A nanobody and its variants against a DUF3768 protein

Our target was a DUF3768 domain-containing protein from Sphingomonadaceae, possibly just one domain of it, with this sequence: MTSTISRIAELNDRVRLGLDRNARIVMTATCLATLAGGDRIVSEAVAQAAVLAAVRRYEFKPDDGPKRNYGQFELEGHIVCFRIDYYDPSLEWGSEDPADAAVTVRVLTIMLPCDD

Its binding site combined an exposed strand, neighbouring helices and a loop. The starting binder was this 120-residue nanobody: QGQLVESGGGLVQPGGSLRLSCADAGSSFNVIESGWYRQAPGKERELVARIDNAGSITSADFVKGRFTISRDNAKSTLYLQMNSLKPEDTAMYYCAKLVLTPGGIELEYWGQGTRVTVSA

In silico complex, binder last:
């Protein structure tokens, strides 16, 4: 039982660290625009890199869940959060077993709290 | 700035039909997927139907051929034809799109929603 939760957390960490090639990394447009100040070409690229780096460096707090599937941090004066959701390979249904990478596609969504 | 505006919602009786439209008022390129989602009071948002850039369509089981998604690329408009409406279809309906960035992140855009109410 604890090994199942630890396995899920390990797989979630792989996504956060950019080590899961099948994962999808999604950012809400409002989050990007807020961090980039509306400059879509240069500022958007810098904002994307900064957000990804912040997600990779995120240190989970004691009151975060043991599955390590949600985090919230401050970046450039804004609160940013991320959440990992578990889907079946067709992205139509929830995963049958989030601890089994073979039947799960992870989607990491980066957003503002108001986007959730 | 990519901006999505839904229209076509309203009050309709059971068995009726509505056609929802989603206009992409801003410029957008490299769209990989567009779709319709809905959220009924007290429920989580759920997929209704989506269409990818190759034209492949995925629809939720609860629509079962009653709803049809389509796209008019010349007008930059996504449609949802809703037939045989039932009271359980009452919800806020949202348009969404995913755009692939050069950095490999998918940007998710949402409209404000249009309300559909199905009641006698």
């Amino acid at each position: 039982m604890t090994s199942t939760i630890s396995r899920i957390a390990e797989l979630n960490d792989r996504v956060r660290l950019g080590l899961d090639r099948n994962a999808r990394i999604v950012m809400t447009a409002t989050c990007l625009a807020t961090l980039a100040g509306g400059d879509r070409i240069v500022s958007e690229a810098v904002a994307q890199a900064a957000v990804l780096a912040a997600v990779r460096r995120y240190e989970f707090k004691p009151d975060d869940g043991p599955k390590r599937n949600y985090g919230q941090f401050e970046l450039e004066g804004h609160i940013v959060c991320f959440r990992i959701d578990y889907y079946d390979p067709s992205l139509e249904w929830g995963s049958e077993d989030p601890a089994d990478a073979a039947v799960t596609v992870r989607v990491l969504t980066i957003m503002l709290p108001c986007d959730d | 700035q990519g901006q999505l505006v839904e229209s076509g919602g309203g009050l309709v009786q059971p068995g009726g039909s509505l056609r929802l439209s989603c206009a992409d008022a801003g410029s957008s390129f490299n769209v990989i997927e567009s779709g319709w989602y809905r959220q009924a009071p007290g429920k989580e948002r759920e997929l209704v139907a989506r269409i990818d850039n190759a034209g492949s369509i995925t629809s939720a089981d609860f629509v079962k051929g009653r709803f049809t998604i389509s796209r008019d690329n010349a007008k930059s408009t996504l449609y949802l034809q809703m037939n045989s409406l039932k009271p359980e279809d009452t919800a806020m309906y949202y348009c969404a799109k995913l755009v692939l960035t050069p950095g490999g992140i998918e940007l998710e855009y949402w409209g404000q929603g249009t309300r559909v109410t199905v009641s006698a």

Numbering runs sequentially along each chain, without any antibody scheme. All structures, and all gains or losses in binding, were computed rather than measured.

At the outset, the binder's CDR3 lay along the target strand R24 to T28. Binder E106 and E108 made backbone hydrogen bonds there, I105 and L107 met largely hydrophobic target residues, and CDR2 reached the target loop at L91 and E92. Each round made substitutions in the best binder so far, which I'll call the reference.

When it came to the first round, F29->D, T101->L and L107->F, predicted binding got far worse. The variant could not be placed reliably on the target. Binder L107 had rested against target M27 and L32, where a rigid ring may not fit, although the other substitutions could share the blame.

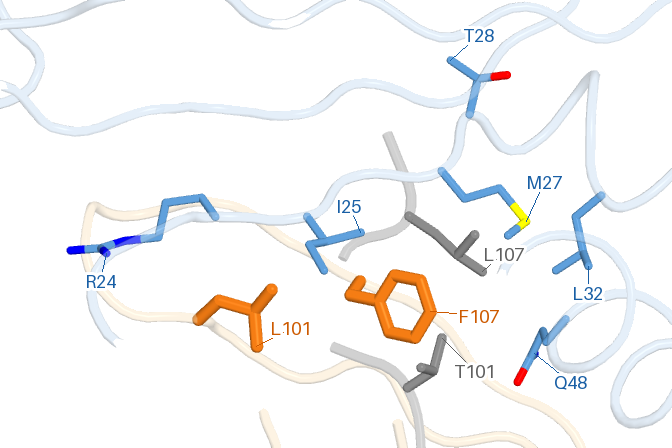
Binder L107->F and T101->L near target M27, L32 and Q48, with old side chains gray, new ones orange and target residues blue. In every panel, a dashed line is a polar contact in that particular model; the description keeps to bonds found in a majority of the models.

With R50->F, T58->Y and I105->F, the modelled binder came out far behind the reference, with no dependable pose. Binder R50 had hydrogen-bonded to the backbone of target L91, which a phenylalanine side chain cannot do. Rings also replaced binder T58, beside target E92, and binder I105, nestled among target I25, M27, Q48 and L52.

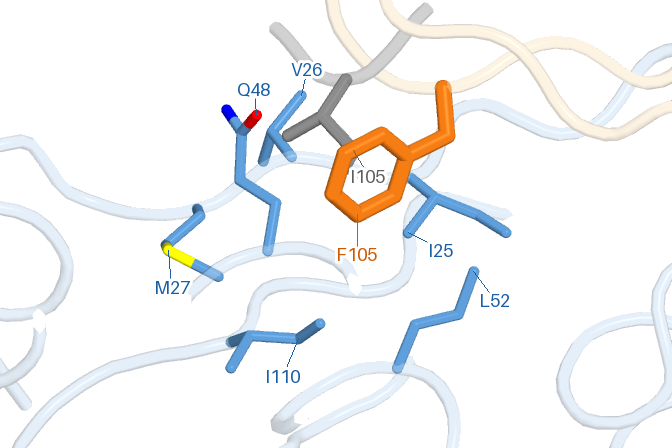
Binder I105->F among target I25, M27, Q48 and L52.

The computed effect of S34->R, S59->Y and I105->L on binding was strongly negative, and no convincing complex emerged. Of these binder positions only 105 had been in steady contact, but that did not establish it as the cause.

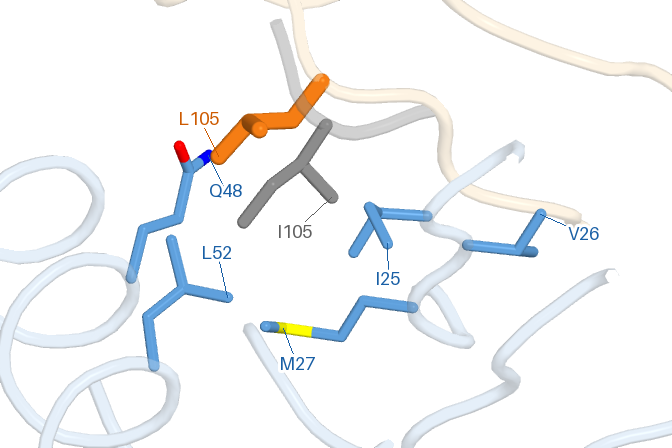
Binder I105->L, overlaid on the reference pose, near target I25, M27, Q48 and L52.

R50->S, I105->M and E108->L, applied together, yielded a much looser binder in the prediction. Its position on the target was uncertain. Serine was probably too short to reach target L91 as arginine had, and flexible methionine may have filled the isoleucine's hydrophobic patch poorly.

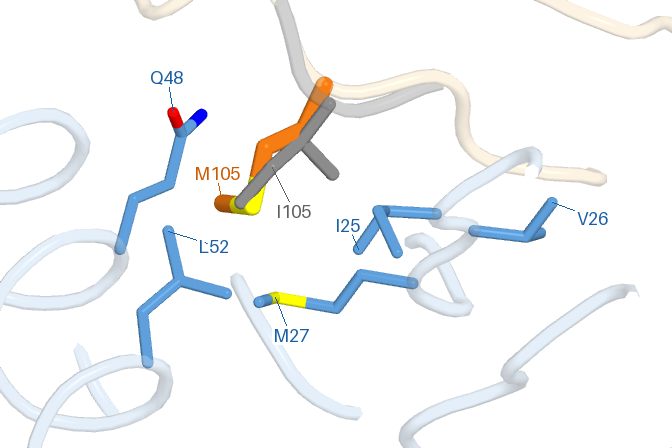
Binder I105->M, overlaid on the reference pose, beside target I25, M27, Q48 and L52.

As for E33->D, E106->V and Y109->W, expected binding fell sharply, leaving no trustworthy pose. Valine could not keep the salt bridge from binder E106 to target R24, and tryptophan added bulk where binder Y109 had met target A29. The round did not separate these effects from that of shortening binder E33.

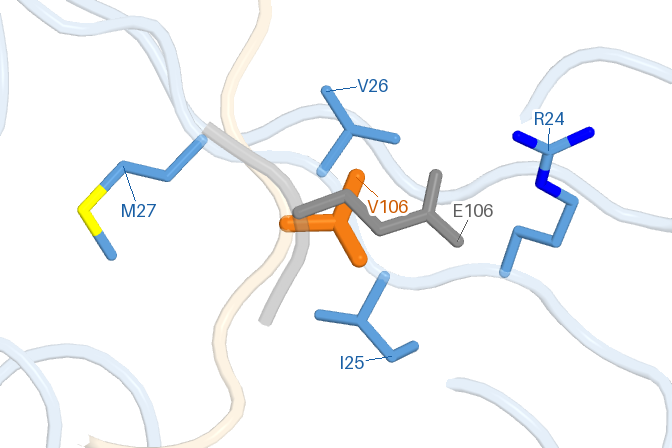
Binder E106->V, overlaid on the reference pose, along target R24 to M27.

Tested alone, E108->L came out ahead of the reference in predicted binding. The leucine kept the backbone hydrogen bonds to target M27 and A29 and the contact with V26, and it also touched T28. A nonpolar side chain plausibly covered this face of the strand better than a charged one. This variant became the reference.

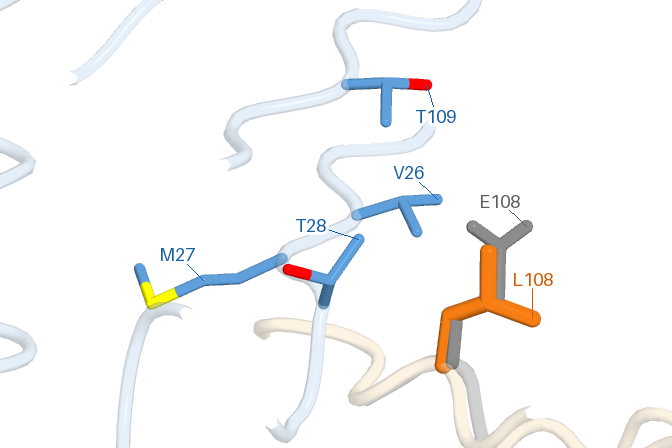
Binder E108->L beside target V26, M27 and T28.

The effect of E33->Y, T58->N and L108->W on modelled binding was heavily negative. With no settled complex to inspect, I can only suggest that tryptophan was too large for the spot over target V26 and T28, or that one of the other substitutions did the damage.

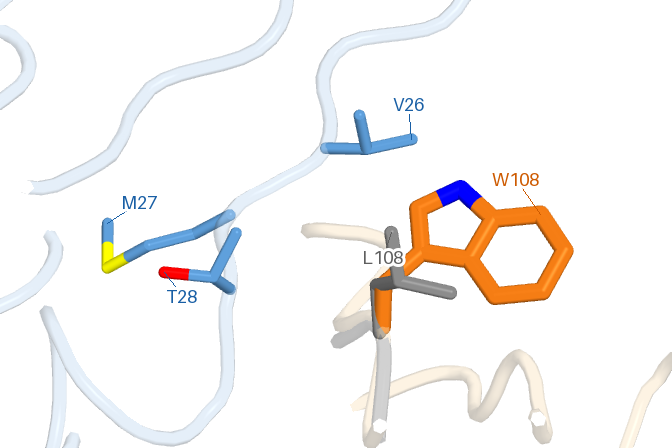
Binder L108->W beside target V26, M27 and T28.

S59->Y, I105->L and E106->F yielded a binder predicted to be far looser, and its pose shifted. Binder position 59 lost its faint touch on target E92, and 105 lost target L52. Binder F106 kept the backbone bonds and lay against target R24, I25 and V26, but the salt bridge was gone. Its packing apparently could not offset the combined losses.

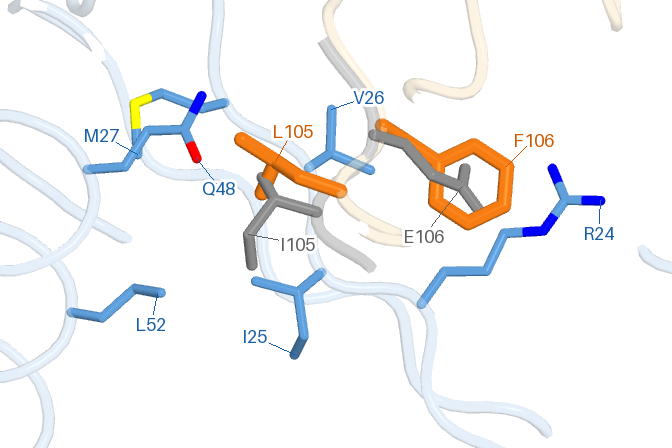
Binder E106->F and I105->L near target R24, I25, V26 and L52.

Now, when it came to R50->W, S59->R and L108->H, computed binding got much worse, and no clear pose remained. In the reference, binder R50 hydrogen-bonded to the backbone of target S90 and L91, which tryptophan would struggle to copy. Histidine also put a more polar group over target V26.

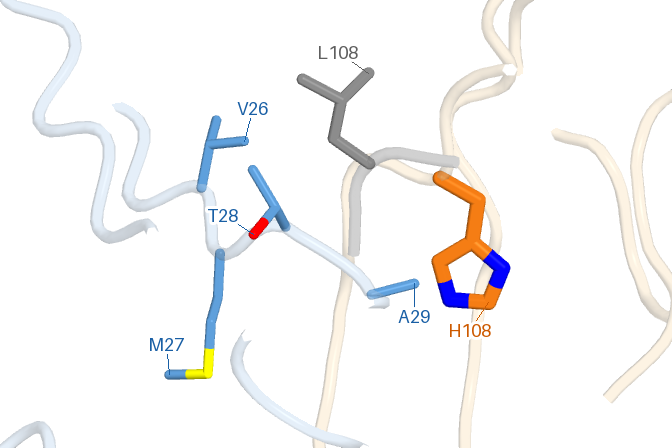
Binder L108->H, overlaid on the reference pose, along target V26 to A29.

On its own, F29->S came out about level with the reference in the prediction. Neither side chain at this CDR1 position made steady contact with the target, which probably explains the indifference. The reference kept its phenylalanine.

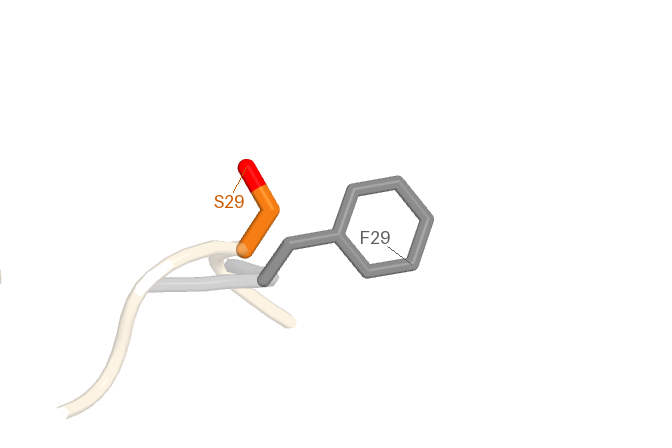
Binder F29->S, with no target residue near enough to draw.

The predicted effect of N30->G, E106->F and L108->E was negative. Binder position 30 stayed out of contact, and the backbone pairing survived. However, binder 106 lost its salt bridge to target R24, and 108 lost its contact with target T28, suggesting that side chains mattered even where the backbone held.

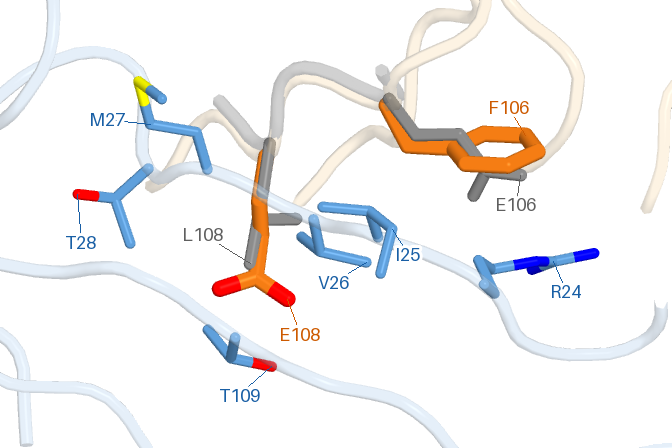
Binder E106->F and L108->E along target R24 to T28.

S59->T, I105->F and L107->N yielded a far weaker binder by computation, one that found no reliable placement. Both aliphatic binder side chains around target M27 had changed, one to a bulky ring and one to a polar amide, and either could have spoiled that hydrophobic cluster.

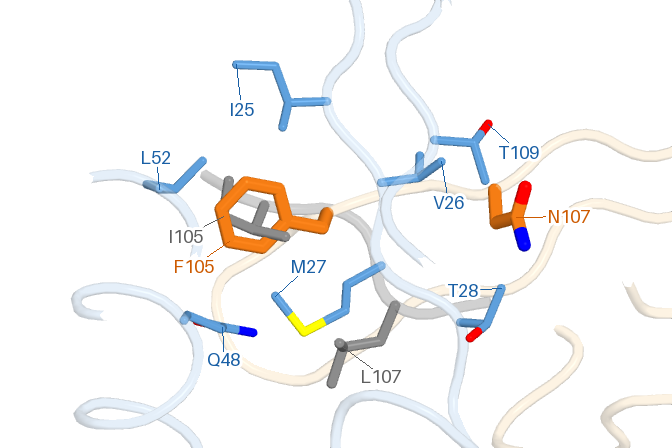
Binder I105->F and L107->N near target I25, M27, Q48 and L52.

With R50->Y, L98->Q and G103->H, modelled binding dropped steeply, and the pose was unresolved. Binder L98 had only grazed target R24 and V26, and binder G103 had no steady partner. Losing the arginine's bonds to the target loop was again a possible cause, though R50 was never changed alone.

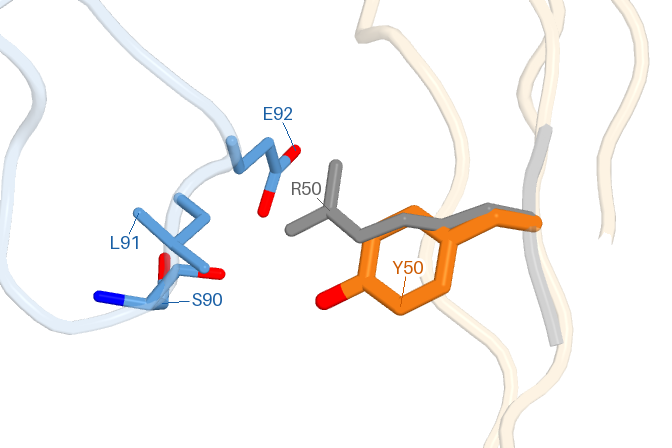
Binder R50->Y, overlaid on the reference pose, by target S90, L91 and E92.

Tested by itself, I105->L came out behind the reference in predicted binding. Leucine still met target I25, M27 and Q48, but no longer L52. The two side chains are the same size and differ in where they branch, so this patch seemed to select for shape as well as hydrophobicity.

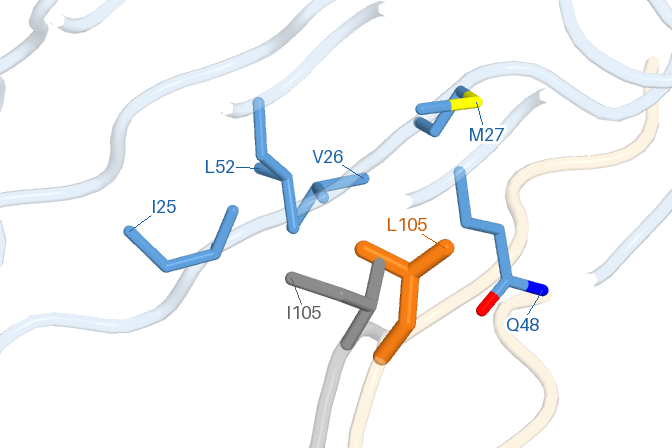
Binder I105->L among target I25, M27, Q48 and L52.

The computed effect of G103->L, L107->I and L108->E was positive. Where glycine had offered no side chain, binder L103 lay against the target helix at A45, Q48 and A49, and binder T101 now met target Q48 too. Binder I107 added target A29 to its neighbours, while E108 kept the leucine's contacts. The new helix packing seemed the likeliest source of the gain, though no variant isolated it. All three substitutions entered the reference.

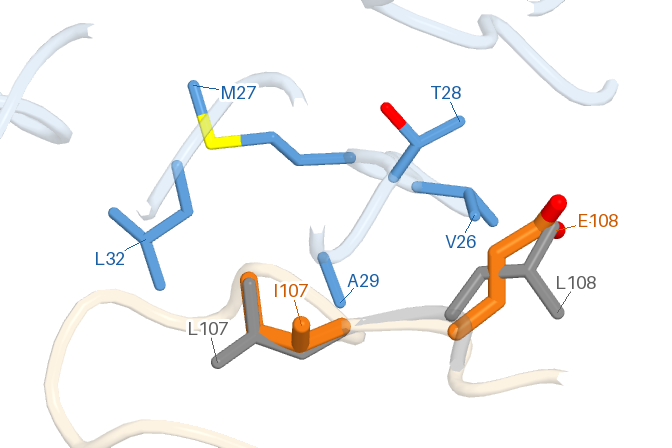
Binder L108->E and L107->I near target V26 to A29 and L32.

R50->T, E108->H and Y109->M, applied to that reference, yielded a binder expected to be much looser, without a credible pose. Threonine probably could not reach the target loop, while the binder's packing on target V26, T28 and A29 may have been disturbed at the same time.

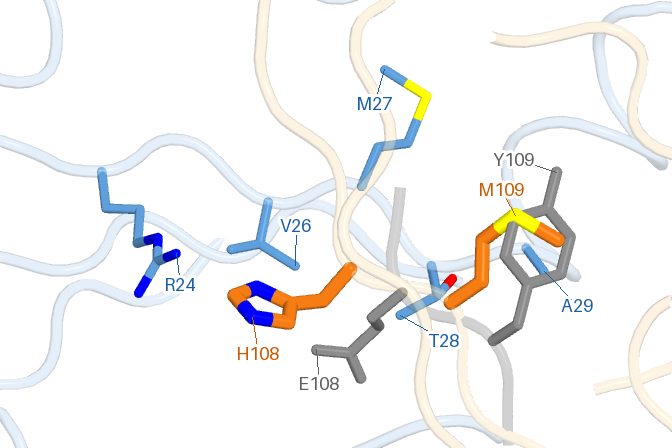
Binder E108->H and Y109->M near target V26, T28 and A29.

When it came to S34->R, I107->L and E108->L, predicted binding got better, and all three were carried forward. Binder R34 made no steady target contact, L107 gave up target A29 and L108 gave up target T28, while binder I105 regained a contact with target M27. These contacts did not readily explain the gain, although leucine at 108 had helped on its own earlier.

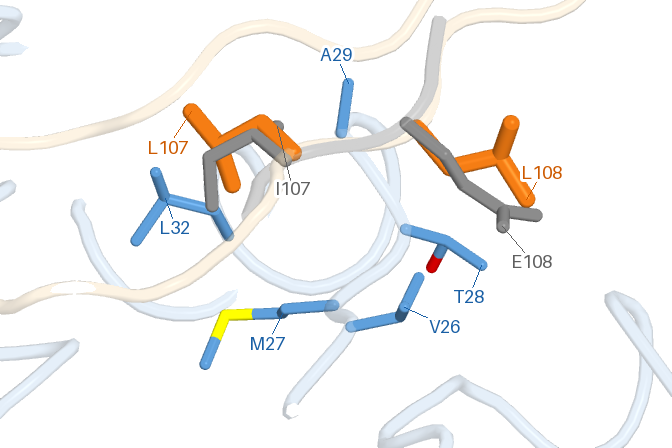
Binder E108->L and I107->L near target V26 to A29 and L32.

Tested singly, E33->Y came out far behind the reference in the calculation, with no well-defined complex. Binder E33 had only brushed target R24, so direct contact hardly accounted for so large a loss. Perhaps its negative charge complemented that arginine, or the ring did not fit. The same substitution may have contributed to the earlier loss alongside T58->N and L108->W.

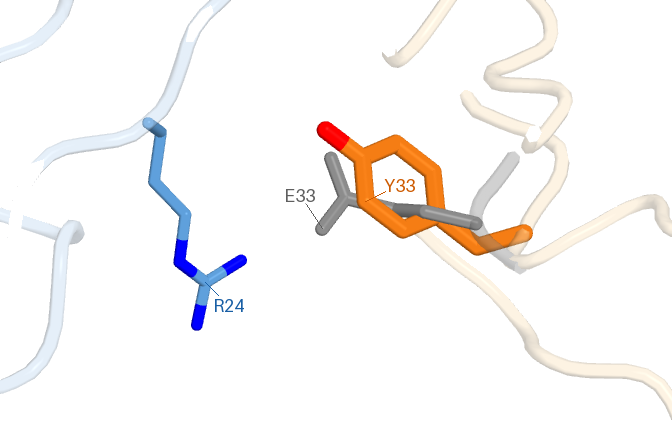
Binder E33->Y near target R24.

The best design overall therefore carried S34->R, G103->L and E108->L. It was predicted to bind far better than the start, through a confidently modelled interface, and its sequence was: QGQLVESGGGLVQPGGSLRLSCADAGSSFNVIERGWYRQAPGKERELVARIDNAGSITSADFVKGRFTISRDNAKSTLYLQMNSLKPEDTAMYYCAKLVLTPLGIELLYWGQGTRVTVSA

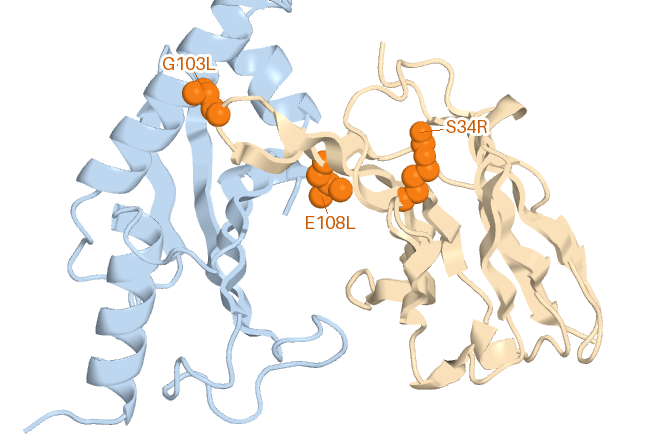
The whole final complex, with the target pale blue, the binder pale orange and side chains that differ from the start as orange spheres.

So what did this target want? The predictions favored a CDR3 paired with its strand, through backbone bonds from binder 106 and 108 to target I25, M27 and A29. They favored glutamate at binder 106, facing target R24, with aliphatic side chains around it: isoleucine at 105 to reach target L52, leucine or isoleucine at 107 against target M27 and L32, and leucine at 108 over target V26. In the best model, binder L103 and a hydrogen-bonding T101 engaged target Q48, and binder Y109 covered target A29. Binder R50 bonded to the backbone of target L91, while binder T58 and D61 rested on target E92 and W93.

The predictions argued most directly against tyrosine at binder 33 and leucine at 105. From combined substitutions only, and so less certainly, they also disfavored replacing binder R50, giving up the salt bridge at 106, placing a polar side chain at 107, and crowding 105, 107 or 108 with rings.